# A minibinder for a Streptomyces DUF4873 protein, one change at a time

The binder covers a surface made of a short helical stretch, a neighbouring strand and the loops around them, where hydrophobic side chains lie among acidic ones. This surface belongs to the target, a DUF4873 domain-containing protein from Streptomyces. The binder is a helical minibinder of 92 residues.

Target sequence: MTTYQGPVTVVADDVDVTMQADLSVAKEGHWGGRLSDYEDADMFKVLASDSALMRLPDGKQGRFVLEGKLAPGQTAMGVLGSGPAPF

Starting binder: SIPKLSPSQLIVTIVDIKSFVRRYEEAPDEELLKEVSVKEAEDYVEATRIVLENIKDDPELRYIYEKLKKDYVKVKKIYKRVKRLKGEKGLN

In silico complex, binder last:
Amino acid sequence: MTTYQGPVTVVADDVDVTMQADLSVAKEGHWGGRLSDYEDADMFKVLASDSALMRLPDGKQGRFVLEGKLAPGQTAMGVLGSGPAPF
Amino acid sequence: SIPKLSPSQLIVTIVDIKSFVRRYEEAPDEELLKEVSVKEAEDYVEATRIVLENIKDDPELRYIYEKLKKDYVKVKKIYKRVKRLKGEKGLN
């Protein structure tokens, strides 16, 4: 299965910031993973936006939503991709 | 009293609430009954209320506040639906 570990640029209405990502593609073509190394202030701006894009170093992009567990205390933020995987 | 949440706690809790709504707002009755207890749904109603109280007076978070008010309505609808389904079916 295809994976990507490394920096990504998260783009939303008023934010364009680098985070660390650990991403994978499932057999069905769905993609997702985890984001880390972000500042809370930047993540609030991502949450305030109606849409978010993830850009990989080669310029490929994918839309995503943040996804969390039901349990508190999580330190890395889950992501669910939509459309084709950008890696 | 209203617990005070840190910025990190707010972020995680807001994402959890949005994920809950995304997963269950349109879920079939069978899936909802299988996966969500009345207590869990009640906890999400309370968590959403707490977050809204924590951010209501912060002008930098006003846009999030307005969007989360819509999610609060949806969380309450999910809660009422779970209560209705479990109570009306007479499930043991």

All structures and all effects of sequence changes described here come from prediction, and none has been measured.

In the starting model, the binder's helix 1 runs from the target's helical patch (D40, M43, F44, L47 and A48) to its strand at V65, L66 and E67. Binder helix 4 meets the edge of the patch, near target D50. Each variant makes one change to the reference, meaning the best design so far, which at first is the starting binder.

## The helical patch and the neighbouring strand

What does I64R do in the binder's helix 4?

Predicted affinity is far lower. The isoleucine rests against target L47 and A48, whereas arginine trades that packing for a hydrogen bond to the L47 backbone. Binder P7 also loses touch with target F44, and binder R23 comes close to the like charge of target K69. A long, charged side chain probably suits this nonpolar spot poorly, and I64 stays.

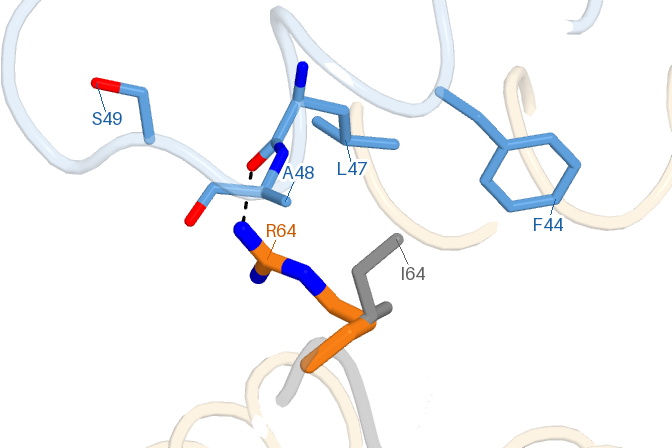
The I64R change beside target F44, L47, A48 and S49, with the old side chain in gray, the new one in orange and target residues in blue. In every panel, a dashed line is a polar contact in that particular model; the discussion ignores those that don't recur across predictions.

How does R22L, late in helix 1, compare?

It comes out far behind in the prediction. Arginine lies against target V65, hydrogen-bonds to the backbone of L66 and forms a salt bridge with E67. Leucine is shorter, has no polar tip and makes no lasting contact with the target, which likely accounts for the drop.

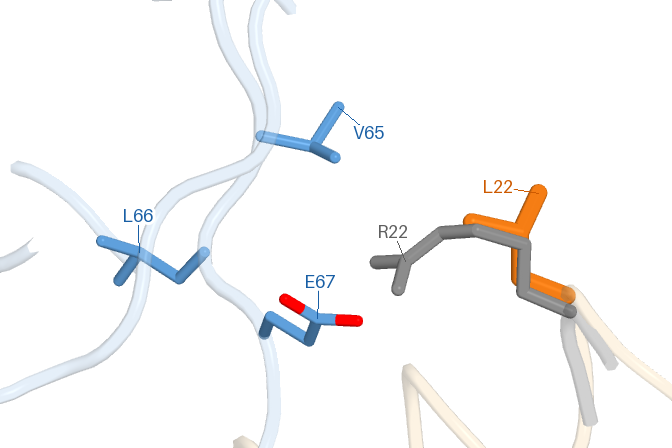
R22L with target V65, L66 and E67.

Does S8T, early in the same helix, make a difference?

Computed binding is about the same. Serine and threonine both carry a hydroxyl, and each hydrogen-bonds to target D40. The added methyl group finds no new partner, and the reference keeps S8.

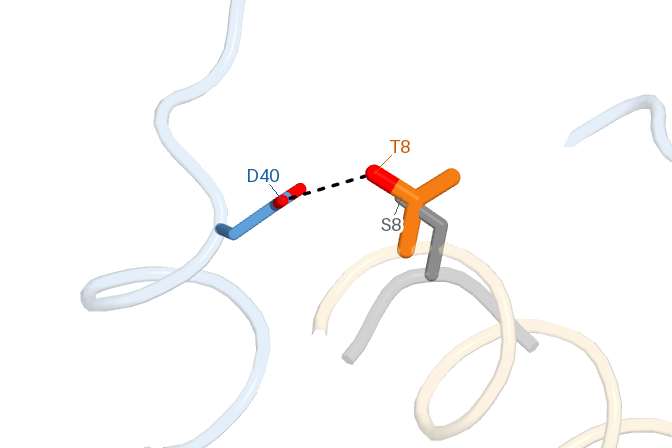
S8T next to target D40.

## The far end of helix 1

What happens when F20D replaces an aromatic ring with a short acid?

The variant scores below the reference. Neither residue holds a contact with the target, so the contacts do not explain the result. Aspartate is a poor helix former, and one possibility is that it unsettles the binder's helix 1.

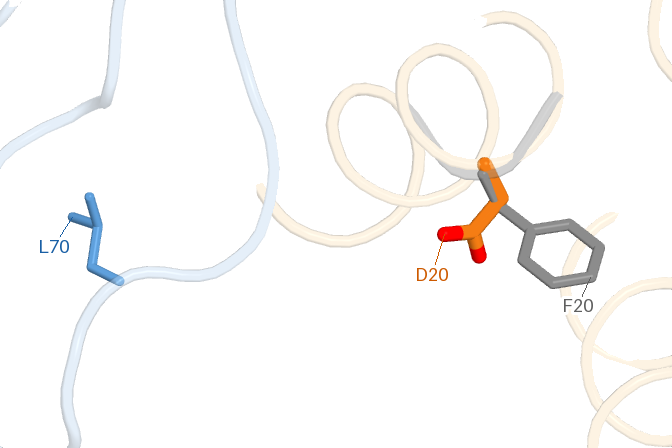
F20D, shown with target L70.

And what about the longer acid, in F20E?

This variant is roughly level with the reference in the prediction. Glutamate also has no stable partner on the target. It removes the ring and adds a negative charge just as aspartate does, so neither effect alone seems to explain F20D. Glutamate's greater ease in a helix would fit both results. F20 is retained.

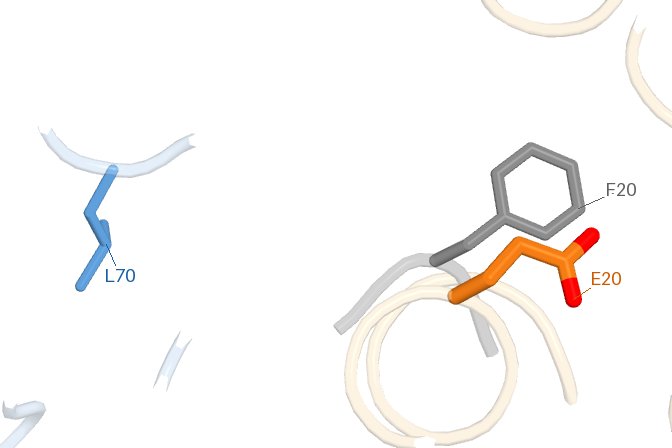
F20E, shown with target L70.

How does the design fare with the flexible, uncharged side chain of R22M?

Computed binding goes down. Methionine only grazes target V65 and reproduces neither the hydrogen bond to L66 nor the salt bridge to E67, although binder V15 gains contact with target G68. The loss is smaller than with leucine, perhaps because methionine reaches further. Both variants suggest that this position benefits from length combined with a polar, positive tip, and R22 stays.

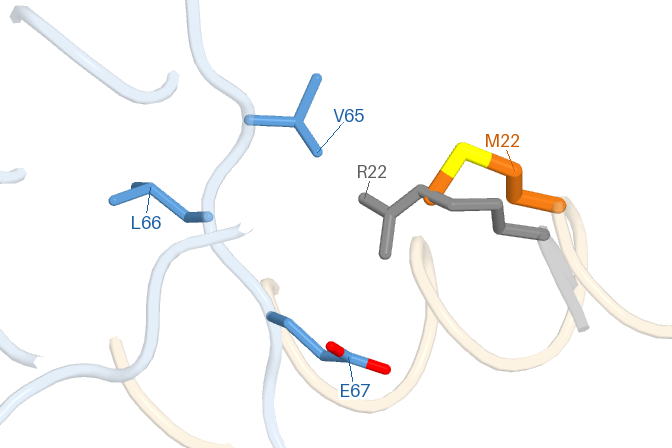
R22M with target V65, L66 and E67.

## Around the helical patch, and a binder loop

What follows when Y63F removes a hydroxyl from helix 4?

Predicted affinity hardly moves. Tyrosine contacts target A48 and hydrogen-bonds to D50, while phenylalanine merely brushes A48. The tyrosine's hydrogen bond therefore appears to contribute little, and the change is not carried forward.

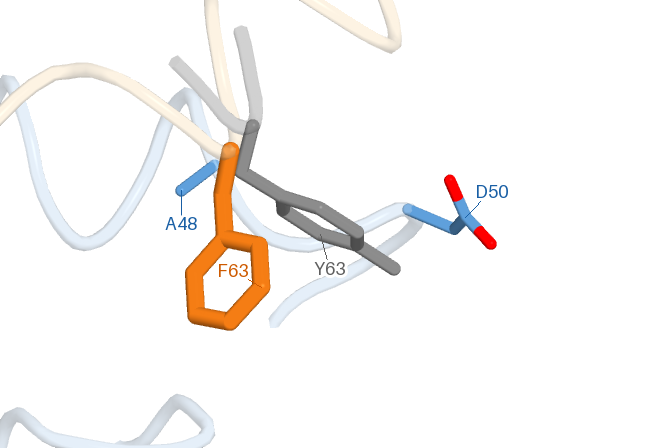
Y63F near target A48 and D50.

What is the effect of I11K, in helix 1?

It scores far below the reference. Isoleucine nestles among target D40, M43, F44 and L47. Lysine still lies against the hydrophobic members of that group, and it forms a salt bridge with D40 and a hydrogen bond to target Y38. Elsewhere, binder P7 comes away from target D40 and F44, and binder Y63 loses its bond to D50.

New contacts, including a salt bridge from binder D16 to target K69, do not compensate. The likely cost is that of taking a charged group out of water and placing it among nonpolar side chains. I11 stays.

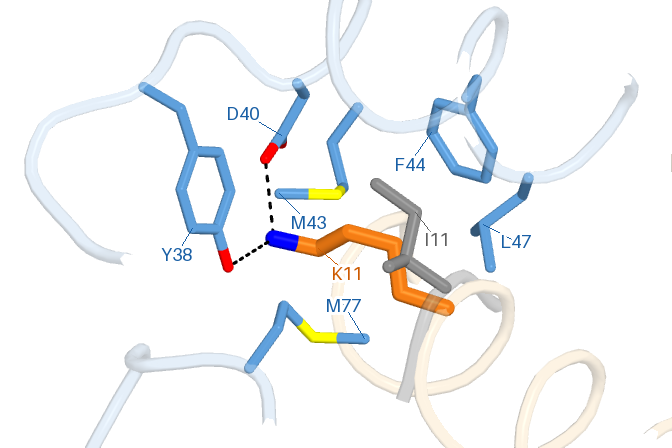
I11K among target Y38, D40, M43, F44, L47 and M77.

How does lysine do in helix 4, as Y63K?

Predicted affinity is higher, and this variant becomes the reference. Lysine keeps the contact with target A48 and exchanges the hydrogen bond to D50 for a salt bridge with target D13. One helical turn away, binder K67 gains hydrogen bonds to the backbone of target A48 and S49. A flexible positive side chain plausibly suits this acidic rim, though the benefit could come from its own charge or from the better seating of K67.

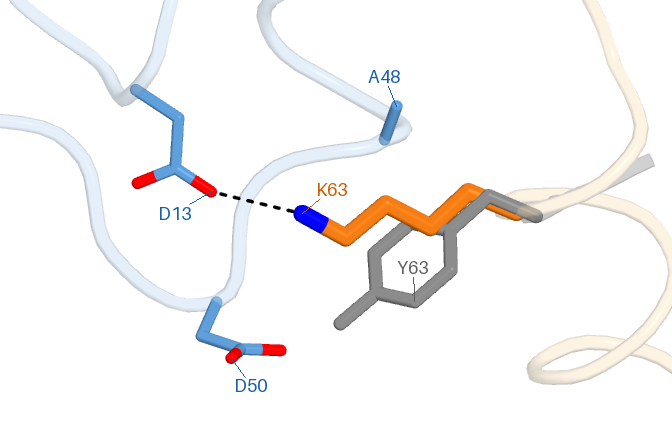
Y63K with target D13, A48 and D50.

Does it matter if E26D shortens an acid in the loop after helix 1?

The prediction is essentially unchanged. Neither glutamate nor aspartate engages the target from here, and the charge is the same. The reference continues with E26.

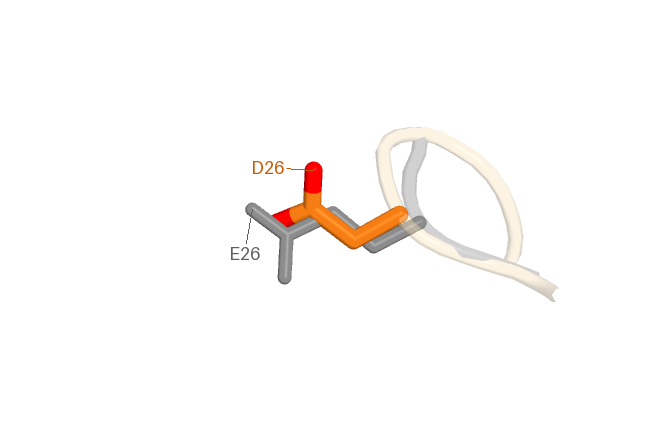
E26D, with no target residue near enough to be drawn.

Where does I11R stand against the reference that carries K63?

Computed binding goes down sharply. Arginine hydrogen-bonds to target Y38, pairs with D40 and lies against Y38, M43, F44 and M77, but it gives up the isoleucine's contact with L47. Binder P7 again parts from target D40 and F44, and binder S8 loses its hydrogen bond to D40. As with lysine, a long charged side chain seems to disturb how the start of helix 1 sits on the patch. I11 is kept.

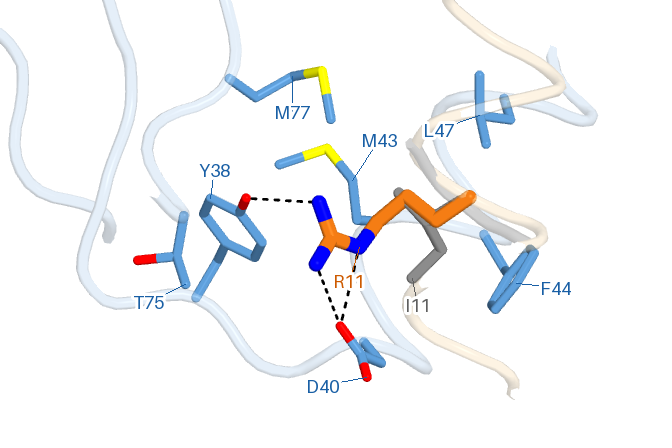
I11R among target Y38, D40, M43, F44, L47, T75 and M77.

## The target's G68–T75 loop and the edge of the patch

What comes of S19T, in helix 1?

It comes out ahead in the prediction and joins Y63K in the reference. Serine and threonine make the same hydrogen bond to the backbone of target G68, so the contacts offer no clear reason. The methyl group may help the side chain fit against the loop. The salt bridge between binder K63 and target D13 disappears in this model, which suggests that the design does not depend on it.

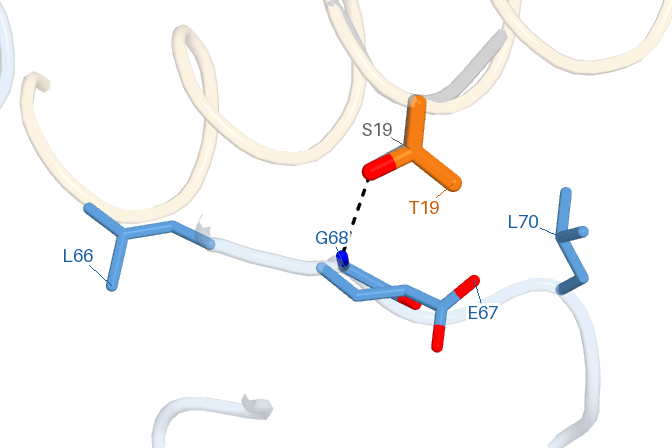
S19T with target L66, E67, G68 and L70.

How does the design respond when I64V trims a side chain in helix 4?

Predicted affinity is about equal to that of the reference. Here isoleucine touches target F44, L47 and A48, and valine keeps L47 and A48. Binder K67 now leans on A48 instead of bonding to its backbone, and binder R22 loses its salt bridge with target E67, with no clear net cost. Set beside I64R, this suggests that nonpolar packing matters more here than exact size. I64 remains.

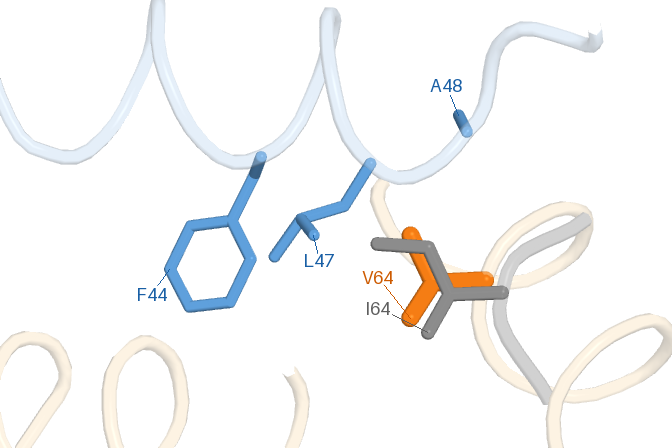
I64V against target F44, L47 and A48.

What does D16S do in the middle of helix 1?

Computed binding goes up, and the change is carried forward with Y63K and S19T. Aspartate hydrogen-bonds to the backbone of target K69. Serine preserves that bond and also fits against G68, K69 and L70. Meanwhile, binder V12 meets target Q74 and T75, and binder Y44, in helix 3, gains a hydrogen bond to the L70 backbone. A smaller, neutral side chain probably lets the target loop settle closer to the binder.

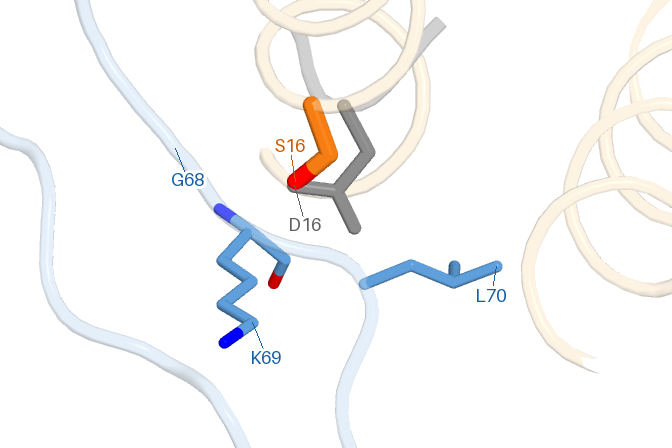
D16S beside target G68, K69 and L70.

With S16 in place, how does I64V compare?

Once more it scores about level with the reference. Valine again holds target L47 and A48 without reaching F44, and binder K67 makes the same swap at A48. This time binder S8 loses its hydrogen bond to target D40. The tolerance for valine holds in both backgrounds, but the reference keeps isoleucine.

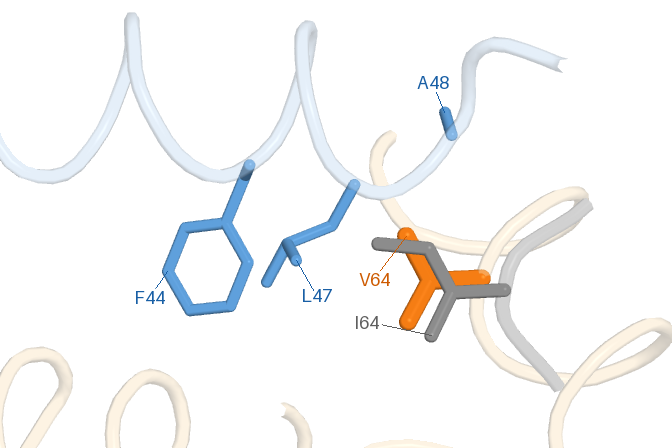
I64V with target F44, L47 and A48.

What happens when V12Q puts a polar side chain into helix 1?

The variant is neither ahead nor behind in the prediction. Valine sits against target Q74 and T75, whereas glutamine hydrogen-bonds to the backbone of target K69. Binder S8 loses its bond to target D40, and binder S16 its contact with G68. The gain and the losses may roughly cancel, and V12 stays.

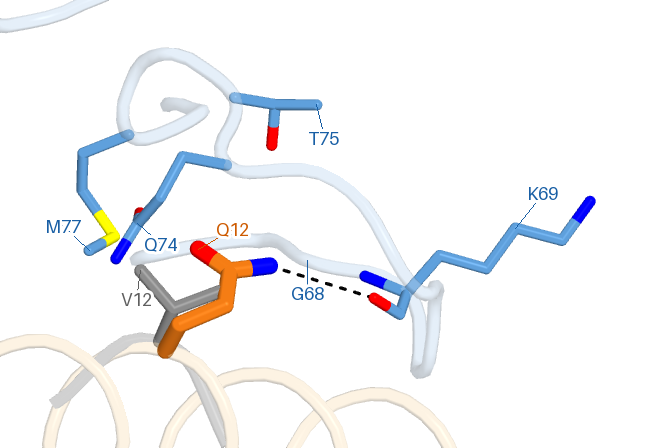
V12Q with target G68, K69, Q74, T75 and M77.

## The whole interface

The best design of the series carries D16S, S19T and Y63K. Its predicted affinity is far higher than that of the starting binder, and its interface is modelled with confidence.

Final binder: SIPKLSPSQLIVTIVSIKTFVRRYEEAPDEELLKEVSVKEAEDYVEATRIVLENIKDDPELRKIYEKLKKDYVKVKKIYKRVKRLKGEKGLN

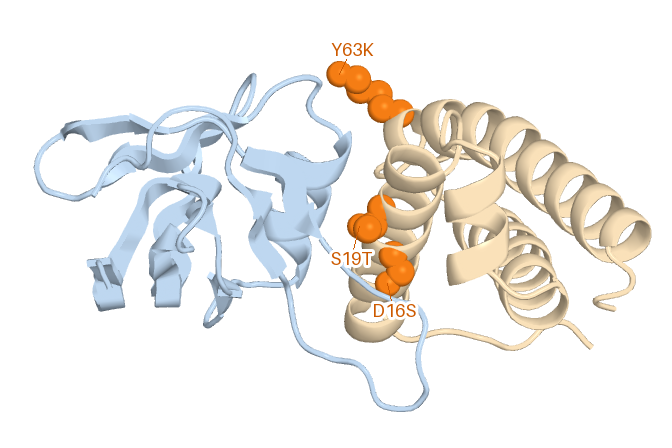
The whole final complex, with the target in pale blue, the binder in pale orange and the side chains that differ from the start as orange spheres.

What does this target want from a binder?

Over the target's helical patch, the predictions favor hydrophobic side chains: isoleucine at binder position 11, and isoleucine or valine at 64. Binder P7, L10, I14 and L61 also cover the patch, and V15 lies on the strand, though none of these is varied. At the strand, binder position 22 does better with arginine, which can reach target V65 and E67, than with leucine or methionine.

Along the target's G68–L70 stretch, the predictions favor small, neutral hydroxyl side chains that bond to the backbone, namely serine at binder position 16 and threonine at 19. At the acidic rim, binder K67 pairs with target D50, and lysine is preferred to tyrosine at 63, even though it has no lasting contact in the final model.

The changes to avoid, by these predictions, are long positive side chains at binder positions 11 and 64, even when they add polar contacts, along with nonpolar replacements for R22 and aspartate at position 20.